A glutamate on a helix of the target, a CapR homology domain-containing protein, lies within reach of all three complementarity-determining regions (CDRs) of the starting nanobody. Around it are hydrophobic helix residues, a charged loop and a short strand. Structures and outcomes here are computed rather than measured, each effect resting on how a predicted interface is rated.

Target sequence: MGRKKTHEEFIQEVESLVKDEYSILGNYQGTTTKIKMKHNVCSHEYIVMPSSFLQGNRCPKCSKKASQRIISNLFKK

Starting nanobody: EVQLVESGGGLVQPGGSLRLSCVGSGRPLSNYRRGWYRQAPGQEPEFLARIYLSGETEYADSVKGRFTISRDLAKSTVYLQMDYLKPEDTAVYYCNAWTLVYATSAWGQGTQVTVSS

A model of the two together, with the target as the first chain:
């Protein structure tokens, strides 16, 4: 029974993982309530569960698979 | 609306030091990363330093080792300590606040730093 993550905590966690590769286009409403994200390099906007994003599922339009490239993507930018 | 005000600029001799301050107001800045840029006349703006939400810092190669960014979260203030100043550091220095929420930024009005004998 963990404390519910706040919007501010989500923002900090996203920044830690991806820096400025992604923008958040909405308010965090819990780990399973979908939120709009933008992959800034390719400008693709998409909707994702925050839990999936934090686990490494990233921009669906780019060719890289998040699970196969998560370490390299996290450290490139 | 976020407002940023720089202070601490002035005239200093080569080899000297200055500390710039940037006070934020208008709304909480807890989800904004803060940074410093400068622009000399006739030049493009140059990134200098950034402090991320985590507290991690990043510096341009041109100032690494001479400039230090820090913050006081309770005062919504970010600082730039500038040491070993050179004439080529002469510029207007701007602070910046940026958030990944809607990719929103705010800028200060700038403070003049002049390094001259």
């Amino acid at each position: 029974m963990g404390r519910k993550k706040t919007h501010e905590e989500f923002i900090q966690e996203v920044e830690s993982l991806v820096k400025d590769e992604y923008s958040i286009l909405g308010n965090y409403q819990g780990t399973t309530t979908k939120i709009k994200m933008k992959h800034n390099v390719c400008s693709h906007e998409y909707i994702v569960m925050p839990s999936s994003f934090l686990q490494g599922n990233r921009c669906p339009k780019c060719s890289k698979k998040a699970s196969q490239r998560i370490i390299s993507n996290l450290f490139k930018k | 609306e976020v407002q940023l005000v720089e202070s601490g600029g002035g005239l200093v001799q080569p080899g000297g030091s200055l500390r710039l301050s940037c006070v934020g107001s208008g709304r909480p800045l807890s989800n904004y990363r803060r940074g410093w840029y400068r622009q000399a006349p006739g030049q493009e703006p140059e990134f200098l330093a950034r402090i991320y939400l985590s507290g991690e810092t990043e510096y341009a190669d041109s100032v690494k080792g001479r400039f230090t960014i820090s913050r006081d979260l309770a005062k919504s203030t970010v600082y730039l300590q500038m040491d070993y100043l050179k004439p080529e550091d002469t510029a207007v220095y701007y602070c910046n606040a940026w958030t990944l929420v809607y990719a929103t930024s705010a800028w200060g009005q700038g403070t003049q730093v002049t390094v001259s004998s």

Numbering runs sequentially along each chain, not by an antibody scheme. The glutamate is target Glu15, against which binder Arg33 (CDR1), Tyr52 and Leu53 (CDR2) and Leu100 (CDR3) all pack. Binder Glu56 forms a salt bridge with target Lys19, while binder Leu100 and Tyr102 make backbone hydrogen bonds with Ile24 of the target strand. Each round mutates the parent sequence, meaning the best design so far, and is compared with it.

Against the starting parent sequence, Tyr52Arg is predicted to leave a poorer binder. The tyrosine packs on target Glu15 and Lys19, whereas the arginine variant cannot be placed with confidence. Arginine could in principle pair with the glutamate, but it probably replaces a useful ring with a charge too near the lysine.

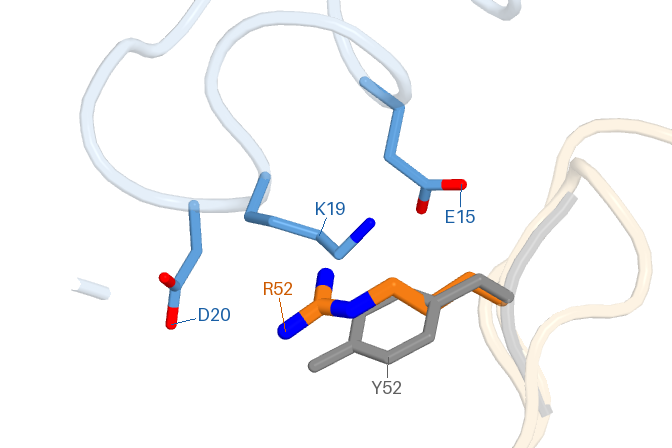
Tyr52Arg overlaid on the parent pose near target Glu15, Lys19 and Asp20, with the old side chain gray, the new one orange and target residues blue. Throughout, dashed lines are the polar contacts of just the one model drawn; the text goes by what most predictions agree on, which may be fewer bonds.

With Leu29Phe + Leu100Pro + Tyr102Gly, the modelled interaction is undermined. Binder Leu29 has no consistent target contact, but Leu100 and Tyr102 both bond to the target strand, and no reliable pose survives the changes. Proline lacks an amide hydrogen and glycine loosens a backbone, so either could disturb this pairing, although the mutations cannot be separated.

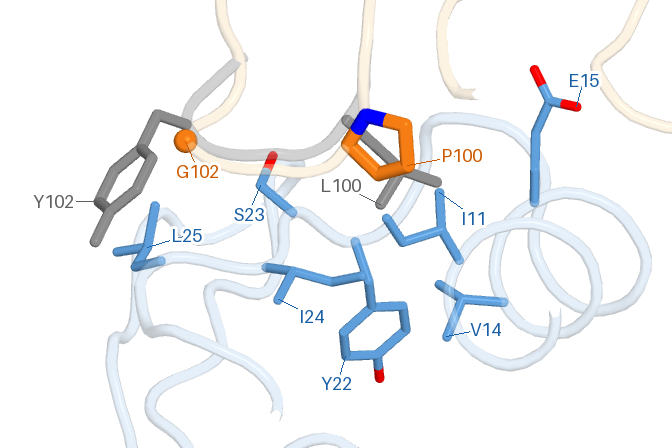
Leu100Pro and Tyr102Gly beside target Ile11, Val14, Glu15 and Tyr22 to Leu25.

The predicted outcome of Tyr52Trp for engagement of the target is an improvement. Tryptophan keeps the packing on target Glu15 and Lys19 and extends it to Asp20, while binder Arg33 gives up its packing and salt bridge with Glu15. The larger ring seems to cover this charged patch more fully, and the variant becomes the parent sequence.

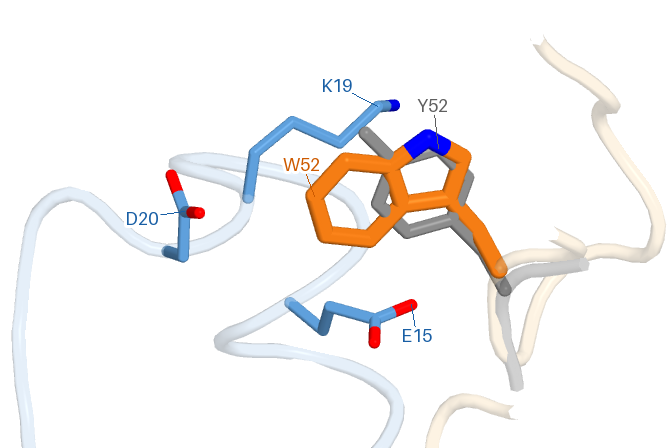
Tyr52Trp with target Glu15, Lys19 and Asp20.

Arg33Asn is expected to give a far poorer binder than this new parent sequence. Binder Arg33 now forms a salt bridge with target Asp20, and with asparagine the complex has no dependable pose. A short, neutral amide presumably supplies neither the reach nor the charge that this acidic neighbourhood calls for.

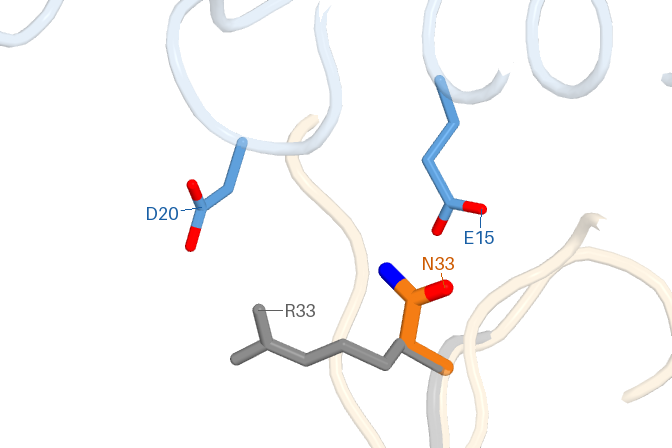
Arg33Asn overlaid on the parent pose, with target Glu15 and Asp20.

Under Ser30Arg, the computed interaction is essentially undisturbed. Neither side chain at this CDR1 position makes a lasting target contact, and the loss of packing between binder Asn31 and target Ile11 has little apparent cost. The parent sequence keeps its serine.

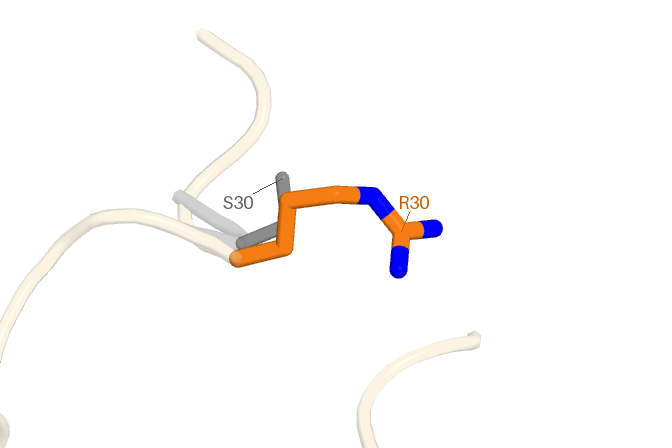
Ser30Arg with the old binder overlaid on the new pose, where no target residue is close enough to be drawn.

For Trp98Tyr in CDR3, the predicted result is better engagement. The tryptophan packs on target Asp20, whereas the tyrosine only grazes Asp20 and Ser23. Meanwhile binder Leu100 gains contact with Asp20 and loses it with target Ile11. The smaller ring may let the loop settle differently, but the contacts do not clearly account for the gain. Tyr98 is carried forward.

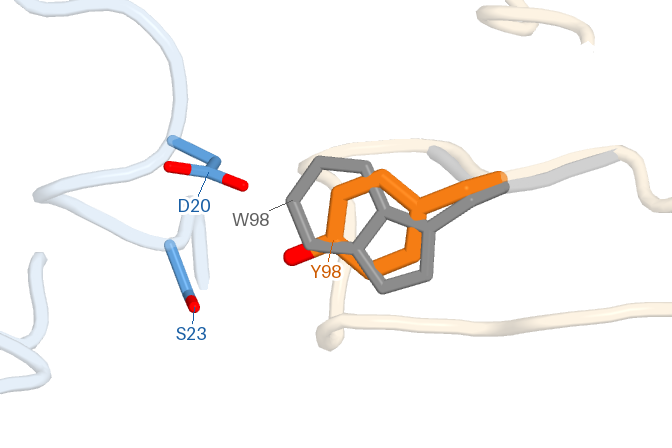
Trp98Tyr with target Asp20 and Ser23.

Relative to the parent sequence, Leu53Pro leaves a much poorer predicted binder. The leucine packs on target Gln12 and Glu15 and hydrogen bonds to Glu15 through its backbone; the proline variant has no trustworthy pose. Proline cannot donate a backbone hydrogen bond and restricts the shape of the loop, both plausible causes of the loss.

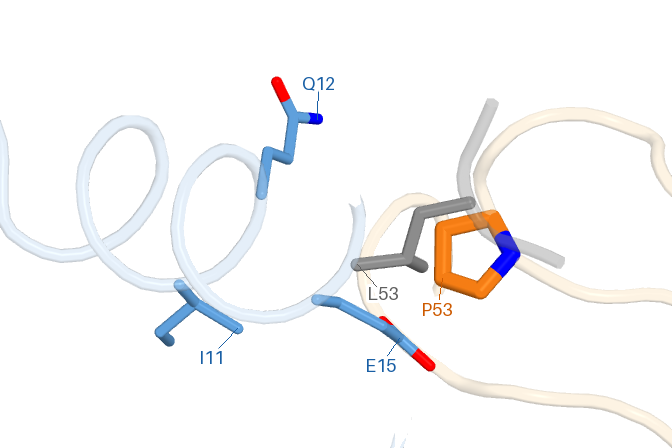
Leu53Pro beside target Ile11, Gln12 and Glu15.

Trp52Phe + Leu53Glu + Leu100Met severely undermines the modelled interaction. The three original residues together cover the target from helix to strand, and all touch Glu15, but the variant cannot be confidently positioned. A new carboxylate near target Glu15 is one suspect, alongside a smaller ring and a more flexible CDR3 side chain. None can be singled out.

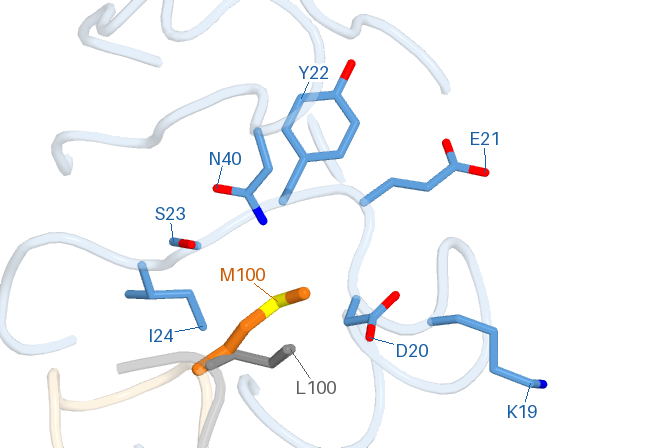
Leu100Met overlaid on the parent pose, with target Lys19 to Ile24 and Asn40.

The computed outcome of Trp52Tyr + Ser54Asp + Leu100Ile is a loss of engagement. Tyrosine retains target Glu15 and Lys19 but no longer reaches Asp20. Binder Asp54 packs on target Gln12, where serine merely brushed Glu15, and binder Ile100 exchanges target Asp20 for Ile11. Both packing contacts with Asp20 therefore disappear, though this round alone cannot assign the cost.

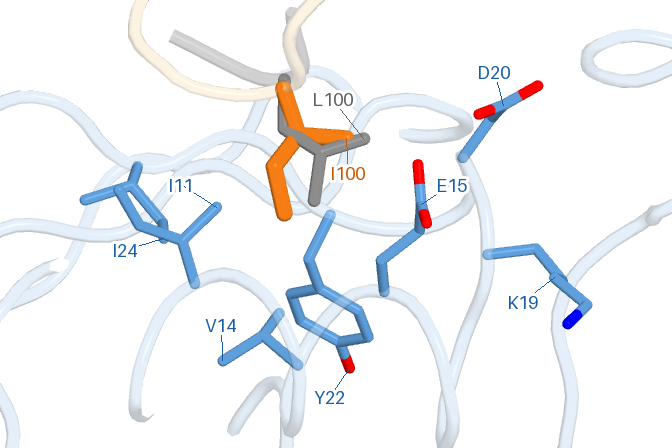
Leu100Ile with the old binder overlaid on the new pose, among target Ile11, Val14, Glu15, Lys19, Asp20, Tyr22 and Ile24.

Leu53Phe is predicted to make the binder far poorer than the parent sequence. The backbone hydrogen bond to target Glu15 persists, but the side chain now packs on target Glu8, Ile11 and Gln12 and leaves Glu15. That bond is evidently insufficient by itself, and a bulky ring probably fits this part of the helix less well than a compact aliphatic group.

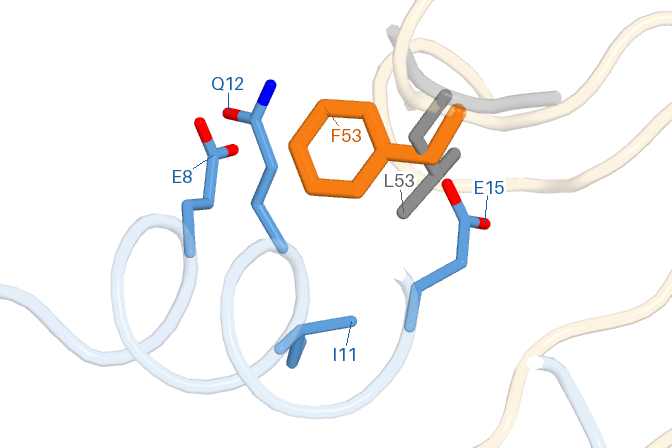
Leu53Phe with the old binder overlaid on the new pose, near target Glu8, Ile11, Gln12 and Glu15.

With Trp52Tyr alone, the modelled interaction is weakened. Packing on target Glu15 and Lys19 remains, while the contact with Asp20 is lost. This mirrors the earlier gain from tryptophan and suggests that the reversion contributes to the loss seen with Trp52Tyr + Ser54Asp + Leu100Ile.

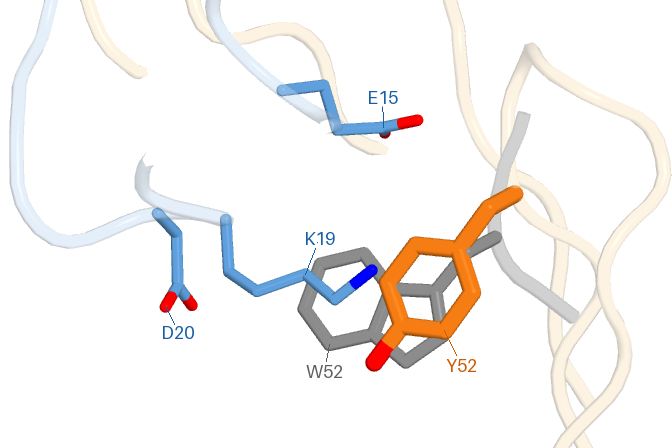
Trp52Tyr with target Glu15, Lys19 and Asp20.

Ser30Thr brings no appreciable change in predicted engagement. In the current parent sequence the serine lightly touches target Glu8 and Gln12, and threonine just reaches Glu8. As with arginine, the position appears too peripheral to matter, and the mutation is not retained.

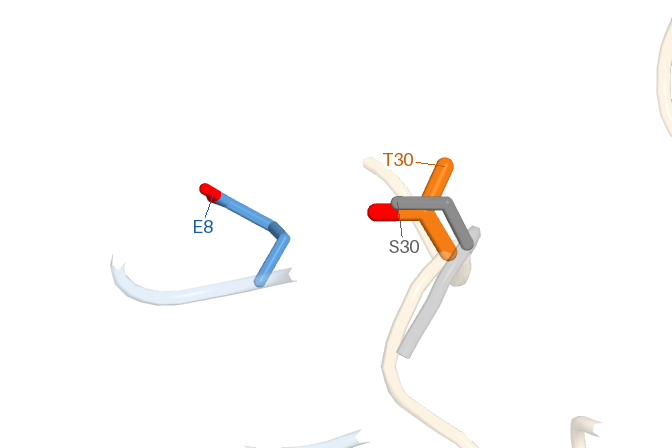
Ser30Thr beside target Glu8.

Against the parent sequence, Leu100Ile on its own is predicted to yield a better binder. Isoleucine keeps target Val14, Asp20 and Ile24, along with the backbone hydrogen bond, and trades Glu15 for Ile11. Branching closer to the backbone may suit both the strand pairing and the hydrophobic patch between helix and strand. Ile100 joins the parent sequence, showing that an unsuccessful combination can conceal a useful mutation.

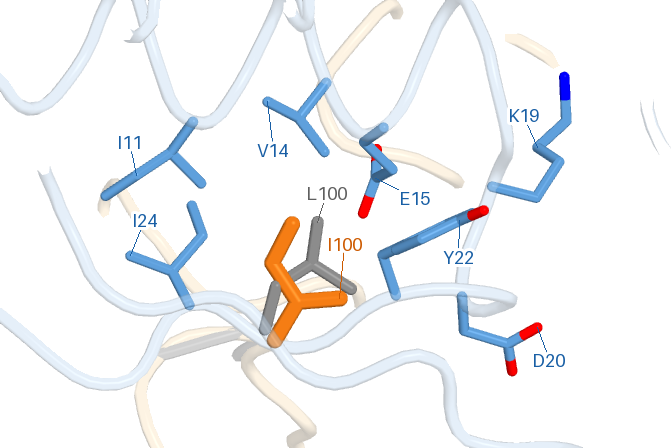
Leu100Ile among target Ile11, Val14, Glu15, Lys19, Asp20, Tyr22 and Ile24.

Trp52Asp greatly undermines the computed interaction. In place of a ring spanning target Glu15, Lys19 and Asp20 there is a small carboxylate, and no convincing pose emerges. Any attraction to the lysine is probably outweighed by lost surface and repulsion from the two acids. Neither charge tried at this position substitutes for the aromatic ring.

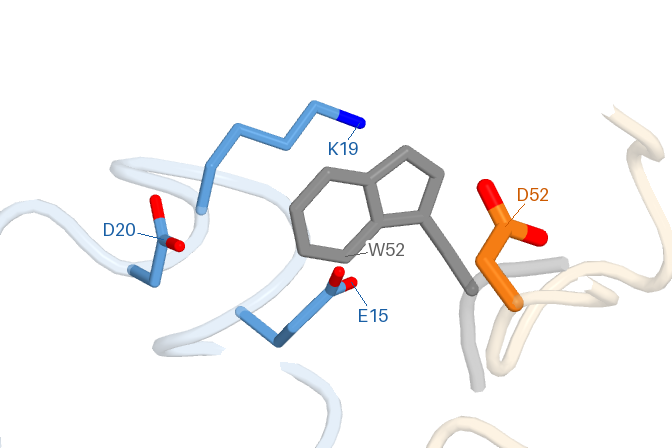
Trp52Asp with target Glu15, Lys19 and Asp20.

The predicted effect of Leu53Ile + Val101Phe + Tyr102Met is improved engagement. Binder Ile53 keeps target Gln12 and Glu15, including the backbone hydrogen bond, but loses Ile11. Where binder Val101 touches only target Ile11, phenylalanine also reaches His7, Ile24, Gly26 and Asn27. Binder Met102 preserves the backbone bond to target Ile24 and the packing on Leu25, without the tyrosine's hydrogen bond to Gly26.

Elsewhere, binder Asn31 gains packing on target Glu8 and a hydrogen bond to Gln12, and binder Ile100 adds target Glu15. The broader reach of Phe101 is an attractive explanation, but no variant isolates it. All three mutations pass into the parent sequence.

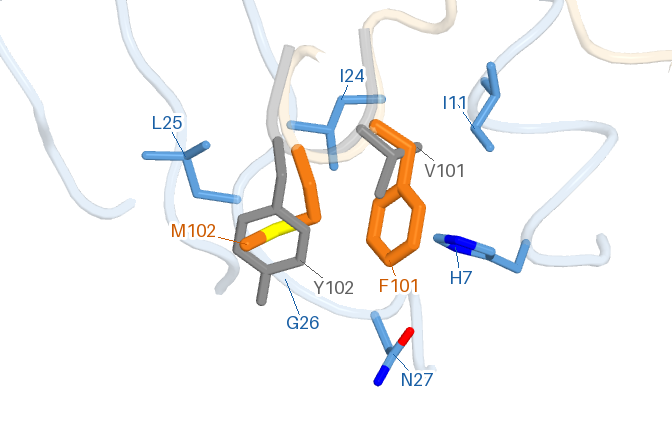
Val101Phe and Tyr102Met with target His7, Ile11 and Ile24 to Asn27.

Ile100Thr is expected to leave a far poorer binder. Threonine maintains the backbone bond to target Ile24 and contact with Asp20, but loses the packing on Ile11, Val14, Glu15 and Ile24. Since threonine branches at the same carbon as isoleucine, branching alone seems inadequate, and the site appears to need hydrophobic bulk as well.

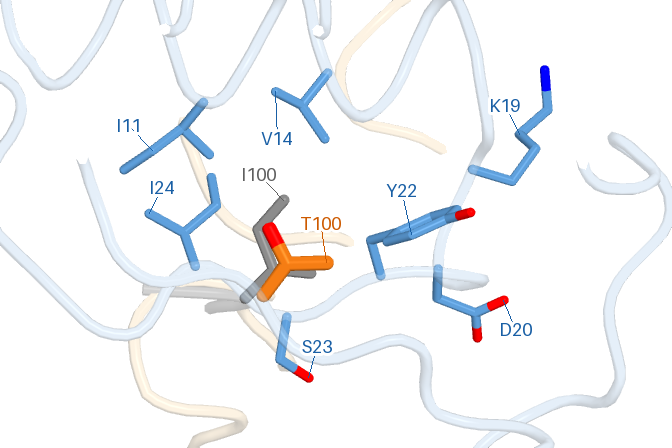
Ile100Thr among target Ile11, Val14, Lys19, Asp20 and Tyr22 to Ile24.

With Ile53Pro, the modelled interaction is badly undermined. Proline still packs on target Glu15, but the contact with Gln12 and the backbone hydrogen bond to Glu15 are both gone. This agrees with Leu53Pro and supports the inference that the position needs a free backbone amide together with a well-fitting side chain.

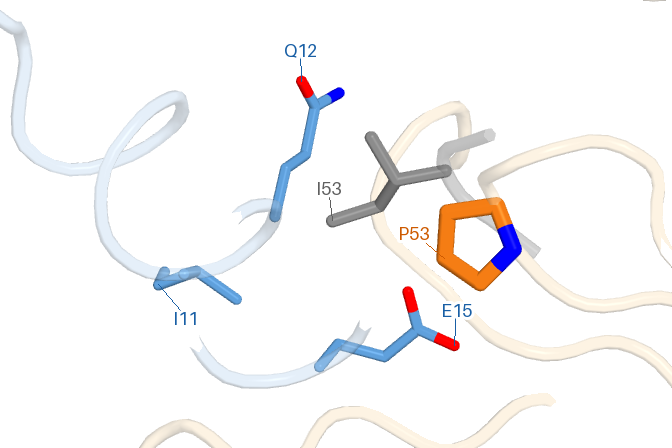
Ile53Pro beside target Ile11, Gln12 and Glu15.

The best design overall therefore carries Tyr52Trp + Leu53Ile + Trp98Tyr + Leu100Ile + Val101Phe + Tyr102Met. It is predicted to engage the target far better than the starting nanobody, through a confidently modelled interface.

Final nanobody: EVQLVESGGGLVQPGGSLRLSCVGSGRPLSNYRRGWYRQAPGQEPEFLARIWISGETEYADSVKGRFTISRDLAKSTVYLQMDYLKPEDTAVYYCNAYTIFMATSAWGQGTQVTVSS

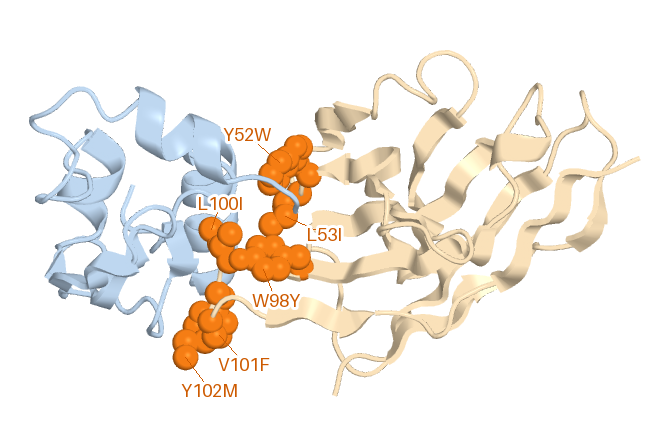
The whole final complex, with the target pale blue, the binder pale orange and the side chains that differ from the start as orange spheres.

The predictions favor a binder that covers both the charged and the hydrophobic parts of this site. Over target Glu15, Lys19 and Asp20, they favor tryptophan at binder position 52, supported by the salt bridge from binder Arg33 to Asp20. Binder Glu56 pairs with target Lys19 and binder Asn31 hydrogen bonds to the helix, though neither is tested by mutation. Position 53 is best served by leucine or isoleucine, with its backbone free to bond to target Glu15.

In CDR3, the models prefer isoleucine at position 100 against target Ile11, Val14 and Ile24, tyrosine over tryptophan at 98, and intact backbone bonds from 100 and 102 to the target strand. Phe101 and Met102 are supported only in combination with Ile53, while position 30 offers little. The changes predicted to be worth avoiding are a charge or a smaller ring at 52, proline or phenylalanine at 53, a short neutral replacement for Arg33, and a small polar side chain at 100.